# Nanobody design against a Zn ribbon-like protein

The target is the putative RNA-binding Zn ribbon-like protein from Pseudonocardia.

Target sequence: MPLPAWVAPDETKPAPMPLLLVQAFVNTFEADSDTDLLREPDSARHWLTAAGLADAATVLGYEELRVAREVRESVRAVLAANAGGPPPGAAVLAPLRAAARASTPLFEIDPIGRVHIEPSPRSGSEIAWTGLLIVIRDAQADGTWQRLKACENHECGWAFYDRSHGRRGRWCEMSGCGNRVKNRNLRARRRA

Starting nanobody, with both chains numbered sequentially as shown: EVQLVESGGGLVQPGGSLRLSCAASDYISRFNYVGWYRQAPGKGREFVAAIMVRFFTSYADSVKGRFTISRDNSKNTVYLQMNSLRAEDTAVYYCAAQDKKKPDEDYWGQGTQVTVSS

Computed backbone of the complex, before any changes:
Amino acid sequence: MPLPAWVAPDETKPAPMPLLLVQAFVNTFEADSDTDLLREPDSARHWLTAAGLADAATVLGYEELRVAREVRESVRAVLAANAGGPPPGAAVLAPLRAAARASTPLFEIDPIGRVHIEPSPRSGSEIAWTGLLIVIRDAQADGTWQRLKACENHECGWAFYDRSHGRRGRWCEMSGCGNRVKNRNLRARRRA
Amino acid sequence: EVQLVESGGGLVQPGGSLRLSCAASDYISRFNYVGWYRQAPGKGREFVAAIMVRFFTSYADSVKGRFTISRDNSKNTVYLQMNSLRAEDTAVYYCAAQDKKKPDEDYWGQGTQVTVSS
């Protein structure tokens, strides 16, 4: 399947759906080019809407985008811990915890009696944090979360999905990091 | 074994509407991702619309505001409502899905033809 347009065009280590959404959200910032799709209202609305995290009713002023970038960086820090980095501290997690406290999950029962967690119907004014957190929670439950990582190069932090045996991948394949990774041959080297 | 069957294609005038259906052989909640793709003659398959985990929807820029993806769990069916159709929407439309159990494997339907012509 072709990757959605909201995925970075140079993505080489995509997570499976729907976890790819979380990966792409973190990768709205690219350190190598100093590009941040969540910096300006027009680019942010385009990306968030394309990814389904916003709609026409969603308020996306300067303050909402600052909060969105803070939540993104909380998630990046958790992904860095998945790569073997230190656990994020309370200050780093605070934006993500605030989004969780504002979230409105509910249970849905499908026609054969299976229980699903879904967001409450939206009033439409906020970024879809509830849905994003449900994706994260489901990935934690099915074991795929531990494979989603942020690059151990602190100047990079690119999110990637580790498909290696033993879940030992540490580095992304971004242009700058890719050169260091290519020089050490990490991608071809550690698949066992 | 998962099977996806598309229907609802046909010939329509510009400005007209069609509703495509994708029927799954299993429960639709089994899939983490159900999407519509299209392929015009001589071109590659392009993304049209998707529904993820039953509540995230995404659309290509070229169809946003005109097309709506939805699902009906009781019929194990995903729909693509296509309004304000244009000649450039002419293509074979494919349903695709990603299985929760095998998330790296793609499932495709056979396709249904949509022709927008005066």

Nothing on this page has been tested at the bench: the structures, and every effect on binding, are a model's predictions.

## CDR1 position 32 and CDR3 position 104

The first candidate makes two changes to the parent sequence, the best design so far, which at this point is the starting nanobody. They are N32S in CDR1 and D104E in CDR3. N32 hydrogen-bonds to the backbone of the target's M17 and rests against its P18, while D104 forms a salt bridge with the target's R163.

In the N32S, D104E variant, the bond with the target is predicted to be about as strong as in the parent sequence, which stays as it is. S32 keeps the hydrogen bond to M17 but loses P18, and E104 keeps the salt bridge. The likely reason for the tie is that both replacements preserve the main polar contact.

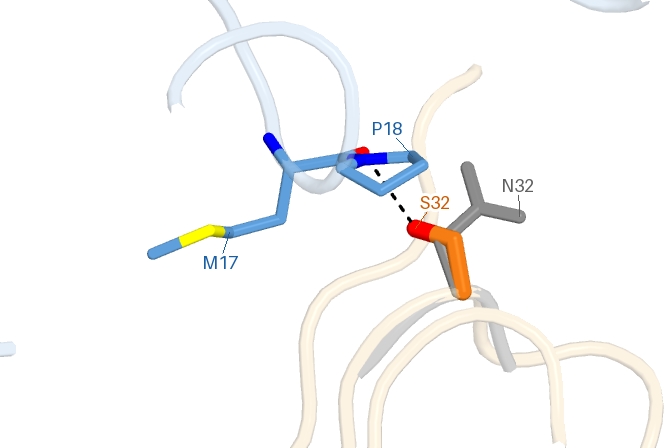
Close-up of N32S, with the old side chain gray, the new one orange and the target's M17 and P18 blue. In every panel, a dashed line is a polar contact in that particular model; a bond that most other predictions lack is treated as absent in the text.

## CDR2 and its CDR1 neighbours

The next candidate changes two CDR2 residues, R54G and F56L. R54 forms a salt bridge with the target's E118 and hydrogen-bonds to H116 and to the backbone of I117. F56 sits among the target's L21, G52, L53, G131, L132 and V135.

With R54G and F56L, the binder likely ranks far below the parent sequence, which is kept. The model finds no settled pose, so there are no new contacts to compare. Glycine has no charge to offer E118, which probably contributes, but the two changes cannot be separated here.

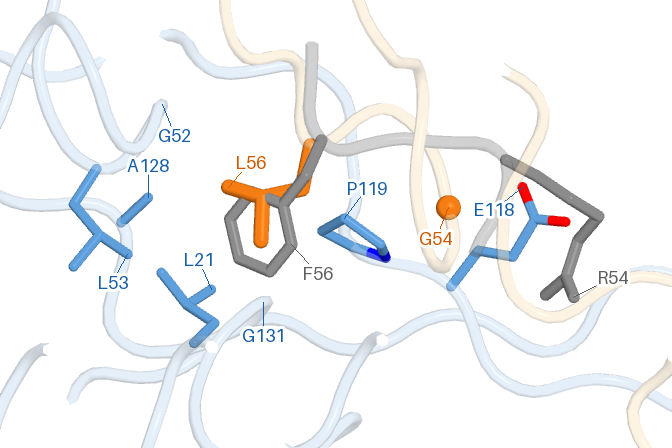
Close-up of F56L and R54G, with the target's L21, G52, L53, E118, P119, A128 and G131.

S29N and T57I come next. S29, in CDR1, hydrogen-bonds to the target's D110. T57, in CDR2, only grazes the target's G52.

S29N and T57I together are predicted to make binding no different, and the parent sequence stands. N29 has no lasting contact with the target, I57 still only grazes G52, and the binder's Y27 loses the target's I112. The hydrogen bond from S29 probably contributes little, since losing it carries no visible cost.

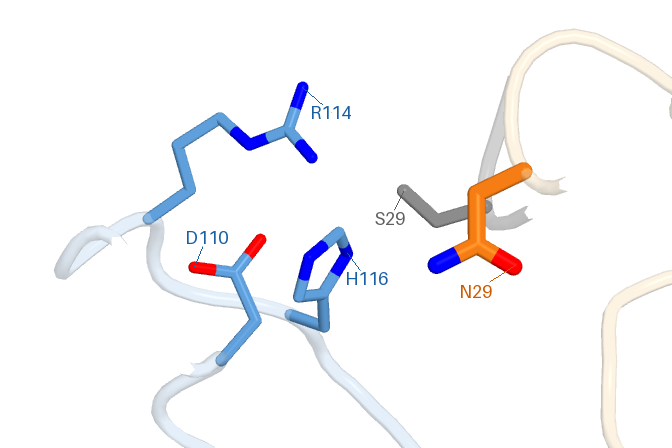
Close-up of S29N, with the target's D110, R114 and H116.

Another candidate pairs M52I in CDR2 with K102N in CDR3. M52 lies against the target's W6, and K102 has no steady contact with the target.

M52I and K102N, when placed in the parent sequence, are predicted to shift binding favorably, and both are carried forward. I52 now touches the target's M17, P18 and L21, while N102 still touches nothing steadily. The binder's F56 gains A128 but gives up L132 and V135. Isoleucine's compact, greasy side chain plausibly suits this nonpolar patch, though K102N came with it and may share the credit.

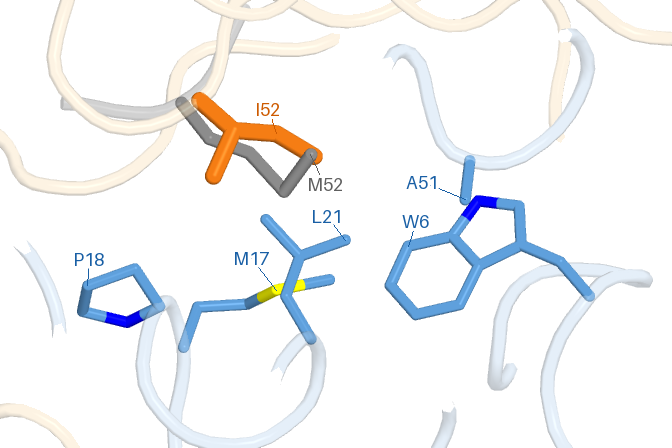
Close-up of M52I, with the target's W6, M17, P18, L21 and A51.

The following candidate carries Y27F in CDR1 and R54Y in CDR2. In the updated parent sequence, Y27 lies against the target's P111 and I112, and R54 contacts H116 and keeps its salt bridge with E118.

In the Y27F, R54Y variant, the bond with the target is predicted to be weaker than in the parent sequence, so neither change is kept. F27 holds the same two contacts. Y54 finds many new ones, touching E118, P119, G131, I134 and V135 and hydrogen-bonding to D138. Even so, tyrosine carries no positive charge to pair with E118, and that may be what costs the design.

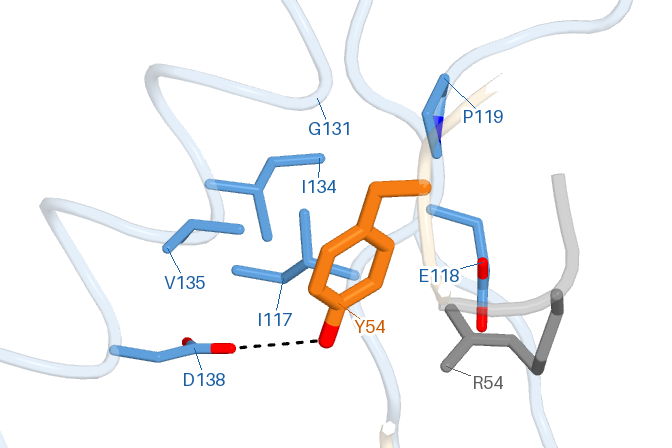
Close-up of R54Y, the old binder laid onto the new pose, with the target's I117, E118, P119, G131, I134, V135 and D138.

Three changes then arrive together: Y33F in CDR1, with V53P and S58N in CDR2. Y33 contacts the target's M1 and M17, V53 touches P18, and S58 hydrogen-bonds to W6 and to the backbone of A50.

With Y33F, V53P and S58N, the binder likely ranks far below the parent sequence, which is unchanged. Again the model settles on no pose. Proline stiffens the backbone and may disturb the CDR2 loop, but any of the three could be responsible.

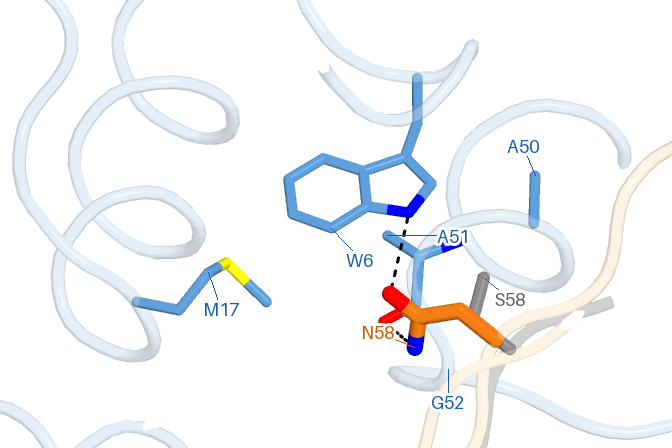
Close-up of S58N, with the target's W6, M17, A50, A51 and G52.

Another triple combines N32S with F56I and T57K, the last two in CDR2. N32 now touches only the target's P18. F56 sits against L21, L53, A128 and G131, and T57 still grazes G52.

N32S, F56I and T57K together are predicted to make binding stronger, and all three join the parent sequence. S32 keeps P18. I56 contacts L21, G52, A128 and G131, and K57 skims T49, A51 and G52. Nearby, the binder's F47 gains the target's P4, and Y33 gains P18. Isoleucine probably works at 56 because it remains a nonpolar side chain against a largely nonpolar surface, but the gain cannot be assigned to one change.

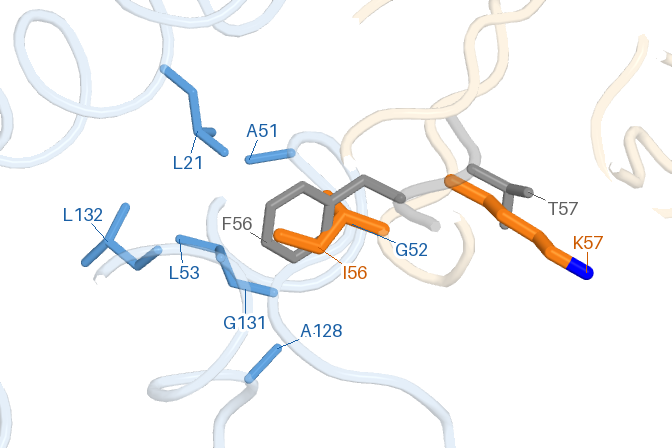
Close-up of F56I and T57K, with the target's L21, A51, G52, L53, A128, G131 and L132.

## CDR3 beside the target's R163

D104E returns, this time alone. D104 still forms its salt bridge with the target's R163.

D104E, when placed in the current parent sequence, is predicted to shift binding favorably, and it is carried forward. E104 keeps the salt bridge and adds a hydrogen bond to the target's Y161. Glutamate's longer side chain probably lets it serve both partners. In the starting sequence, alongside N32S, the same change brought no such hydrogen bond and no predicted gain, so its value appears to depend on context.

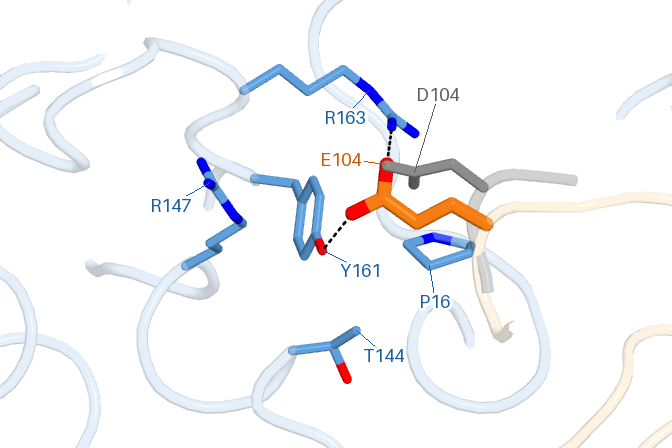
Close-up of D104E, with the target's P16, T144, R147, Y161 and R163.

## CDR1 and CDR2 across the target surface

S29L is tested by itself. In the present parent sequence, S29 makes only slight contact with the target's D110, H116 and E118.

In the S29L variant, the bond with the target is predicted to be about as strong as in the parent sequence, which is retained. L29 rests more firmly against the same three residues. Meanwhile the binder's D26 loses its salt bridge with the target's R114, and R54 loses its own with E118. The added nonpolar contact may simply offset the lost charge pairs.

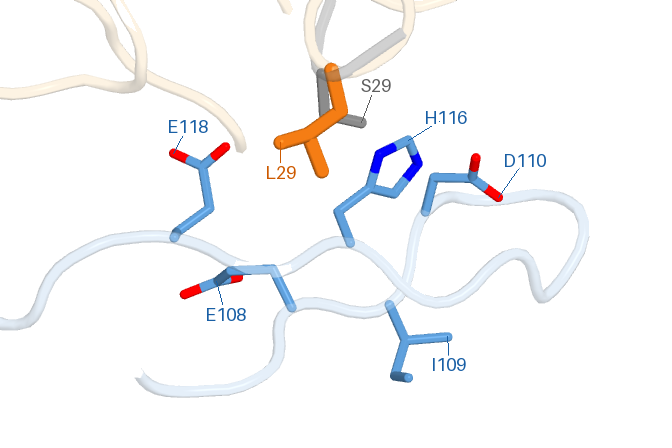
Close-up of S29L, with the target's E108, I109, D110, H116 and E118.

The next candidate spans three loops with D26L, F55Y and P103L. D26 in CDR1 pairs with the target's R114, F55 in CDR2 lies against P119, S120 and P121, and P103 in CDR3 contacts D142 and T144.

With D26L, F55Y and P103L, the binder likely ranks below the parent sequence, so none is kept. L26 has no steady contact, Y55 loses P121, and L103 gains P16 while keeping its earlier partners. Leucine has no charge to offer R114, which may contribute, but the contacts do not single out one cause.

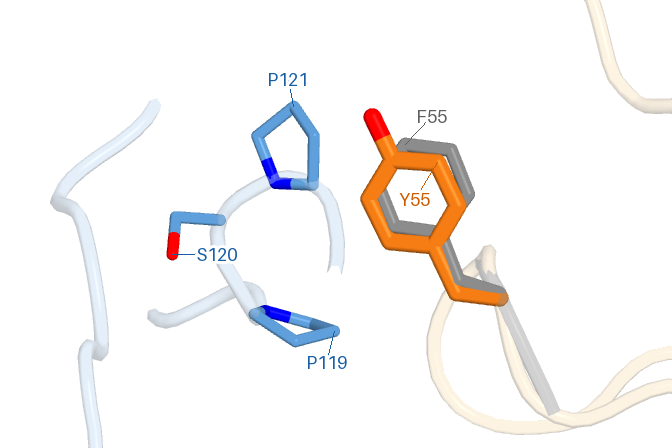
Close-up of F55Y, with the target's P119, S120 and P121.

I52V is a single change at a CDR2 position altered earlier. I52 now rests against the target's P18.

I52V is predicted to make binding weaker, and the isoleucine stays. V52 still touches P18, so the contact list alone does not show the difference. Valine is slightly smaller, and probably fills the space less well.

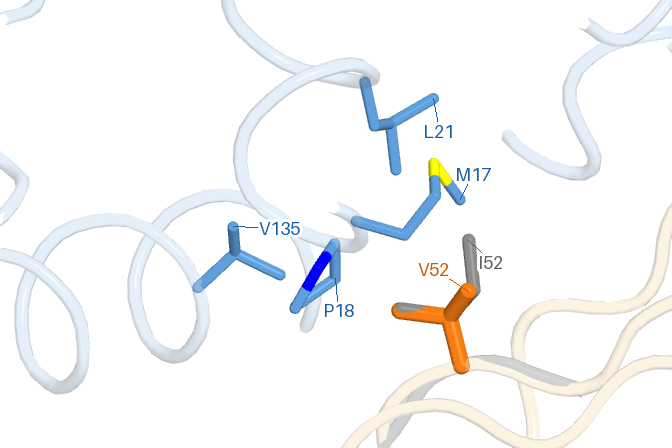
Close-up of I52V, with the target's M17, P18, L21 and V135.

S32M puts a long, nonpolar side chain at a CDR1 position where serine touches the target's P18.

S32M, when placed in the parent sequence, is predicted to shift binding very unfavorably, and S32 is retained. M32 keeps P18 and adds D138. Elsewhere the binder gains some contacts and loses others, including the D26 salt bridge with the target's R114. These exchanges do not explain so large a drop; crowding by the bigger side chain is one possibility.

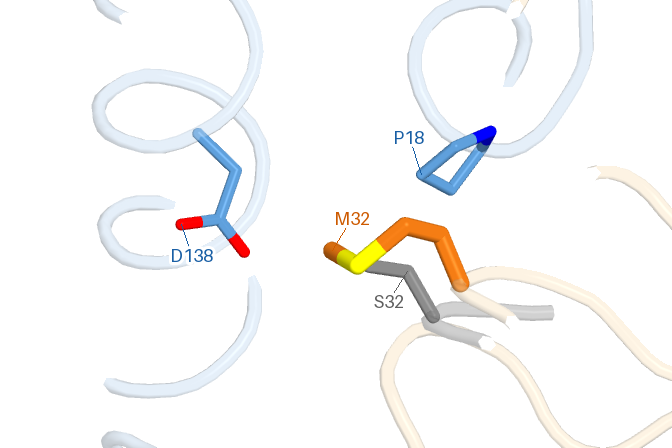
Close-up of S32M, with the target's P18 and D138.

D26E and Y27V both fall in CDR1. D26 pairs with the target's R114, and Y27 contacts P111 and I112.

In the D26E, Y27V variant, the bond with the target is predicted to be about as strong as in the parent sequence, which remains in place. E26 has no steady partner, while V27 keeps P111 and I112 and adds D110. The binder's S29 gains a hydrogen bond to H116 as K100 loses one. Valine's nonpolar contact likely helps make up for what is lost.

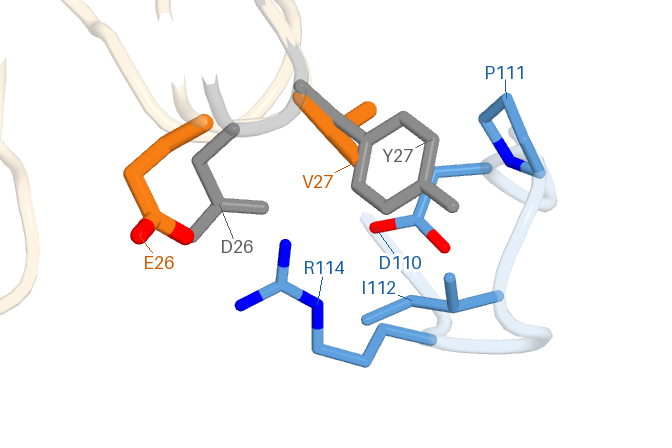
Close-up of Y27V and D26E, with the target's D110, P111, I112 and R114.

F55G and S58D both alter CDR2. F55 lies against the target's P119, S120 and P121, and S58 hydrogen-bonds to W6 and to the backbone of A50.

With F55G and S58D, the binder likely ranks far below the parent sequence, and both original residues stay. The model offers no dependable pose. Glycine removes the whole aromatic side chain, a probable cost, though the share due to S58D is unknown.

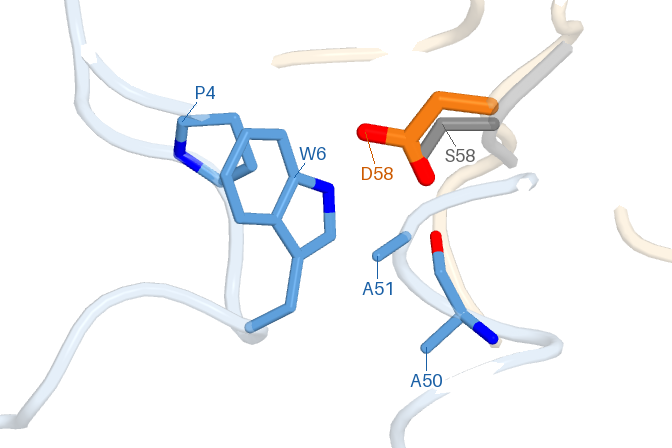
Close-up of S58D, the variant laid onto the earlier design's pose, with the target's P4, W6, A50 and A51.

The next candidate joins D26L and Y33M in CDR1 with I56P in CDR2. D26 pairs with the target's R114, Y33 contacts M1 and M17, and I56 sits against L21, G52 and G131.

D26L, Y33M and I56P together are predicted to make binding far weaker, and the parent sequence is untouched. No reliable pose emerges. Rigid proline in CDR2 may be part of the problem, but the changes cannot be told apart.

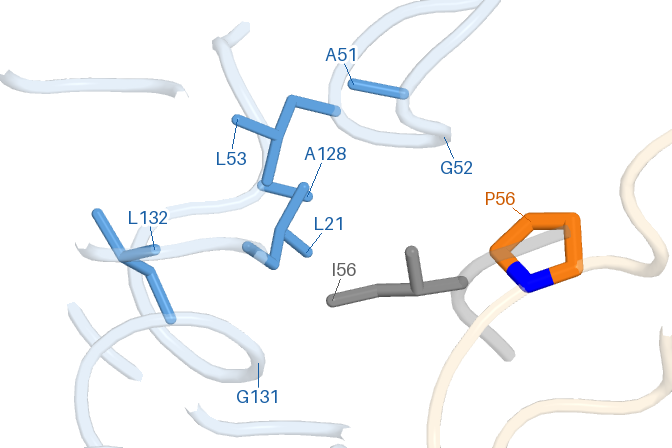
Close-up of I56P, with the target's L21, A51, G52, L53, A128, G131 and L132.

## CDR3 beside the target's N-terminus

Q98V and D106E alter CDR3 where it meets the start of the target chain. Q98 touches the target's M1, P16 and M17 and hydrogen-bonds to the backbone of M17. D106 contacts M1 and hydrogen-bonds to its backbone.

Q98V and D106E, when placed in the parent sequence, are predicted to shift binding favorably, and both are carried forward. V98 keeps M1 and M17 but gives up P16 and the hydrogen bond, while E106 holds both of D106's interactions. A nonpolar valine probably suits the two methionines, though D106E may also contribute.

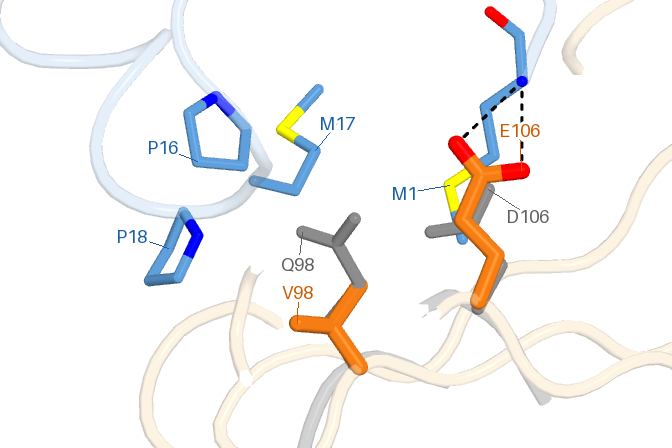
Close-up of Q98V and D106E, with the target's M1, P16, M17 and P18.

## CDR2 position 58

S58I is a lone change. S58 hydrogen-bonds to the target's W6 and to the backbone of A50.

In the S58I variant, the bond with the target is predicted to be weaker than in the parent sequence, so S58 stays. I58 rests against W6 and A51 instead. Isoleucine's side chain cannot form hydrogen bonds, and the new nonpolar contact probably does not repay that loss.

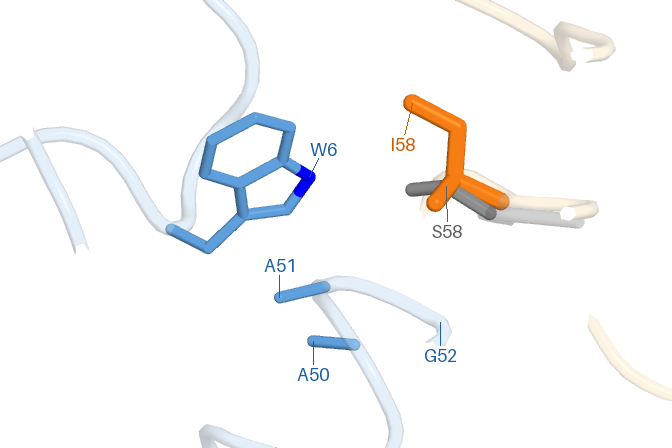
Close-up of S58I, with the target's W6, A50, A51 and G52.

## The resulting design

The best design overall is the parent sequence as it now stands, carrying N32S, M52I, F56I, T57K, Q98V, K102N, D104E and D106E. It is predicted to bind far better than the starting nanobody.

Final nanobody sequence: EVQLVESGGGLVQPGGSLRLSCAASDYISRFSYVGWYRQAPGKGREFVAAIIVRFIKSYADSVKGRFTISRDNSKNTVYLQMNSLRAEDTAVYYCAAVDKKNPEEEYWGQGTQVTVSS

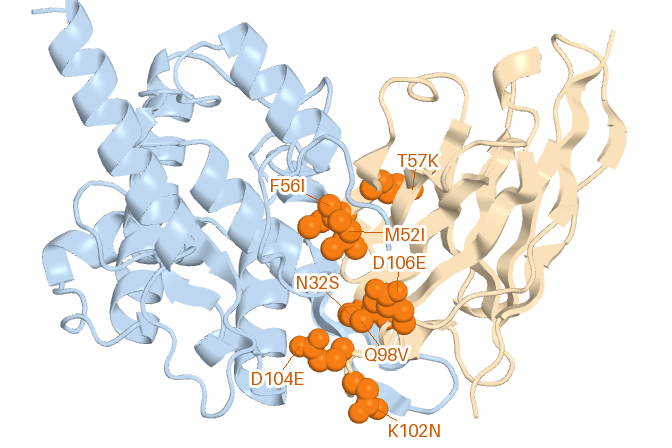
The whole final complex, target pale blue and binder pale orange, with the side chains that differ from the start as orange spheres.

## What this target wants from a binder

The predictions favor a nonpolar CDR2 set among charged and polar anchors. Position 52 wants isoleucine: valine alone is predicted to be weaker. Position 56 accepts isoleucine, while leucine and proline appear only in failing combinations. Phenylalanine at 55 and arginine at 54, which faces the target's E118, are best kept, although their replacements were never tested alone. Position 58 wants a small side chain that can hydrogen-bond; isoleucine there is predicted to cost binding.

In CDR1, position 32 favors something small and polar, and methionine is the clearest thing to avoid. Y33 is worth keeping against the target's M1 and M17, with the same doubt about combinations. Position 29 looks tolerant.

In CDR3, glutamate at 104 suits the target's R163 and Y161, and valine at 98 with glutamate at 106 suits its N-terminus as a pair. Proline newly placed in CDR2 is a risk, since both candidates that try it fare far worse.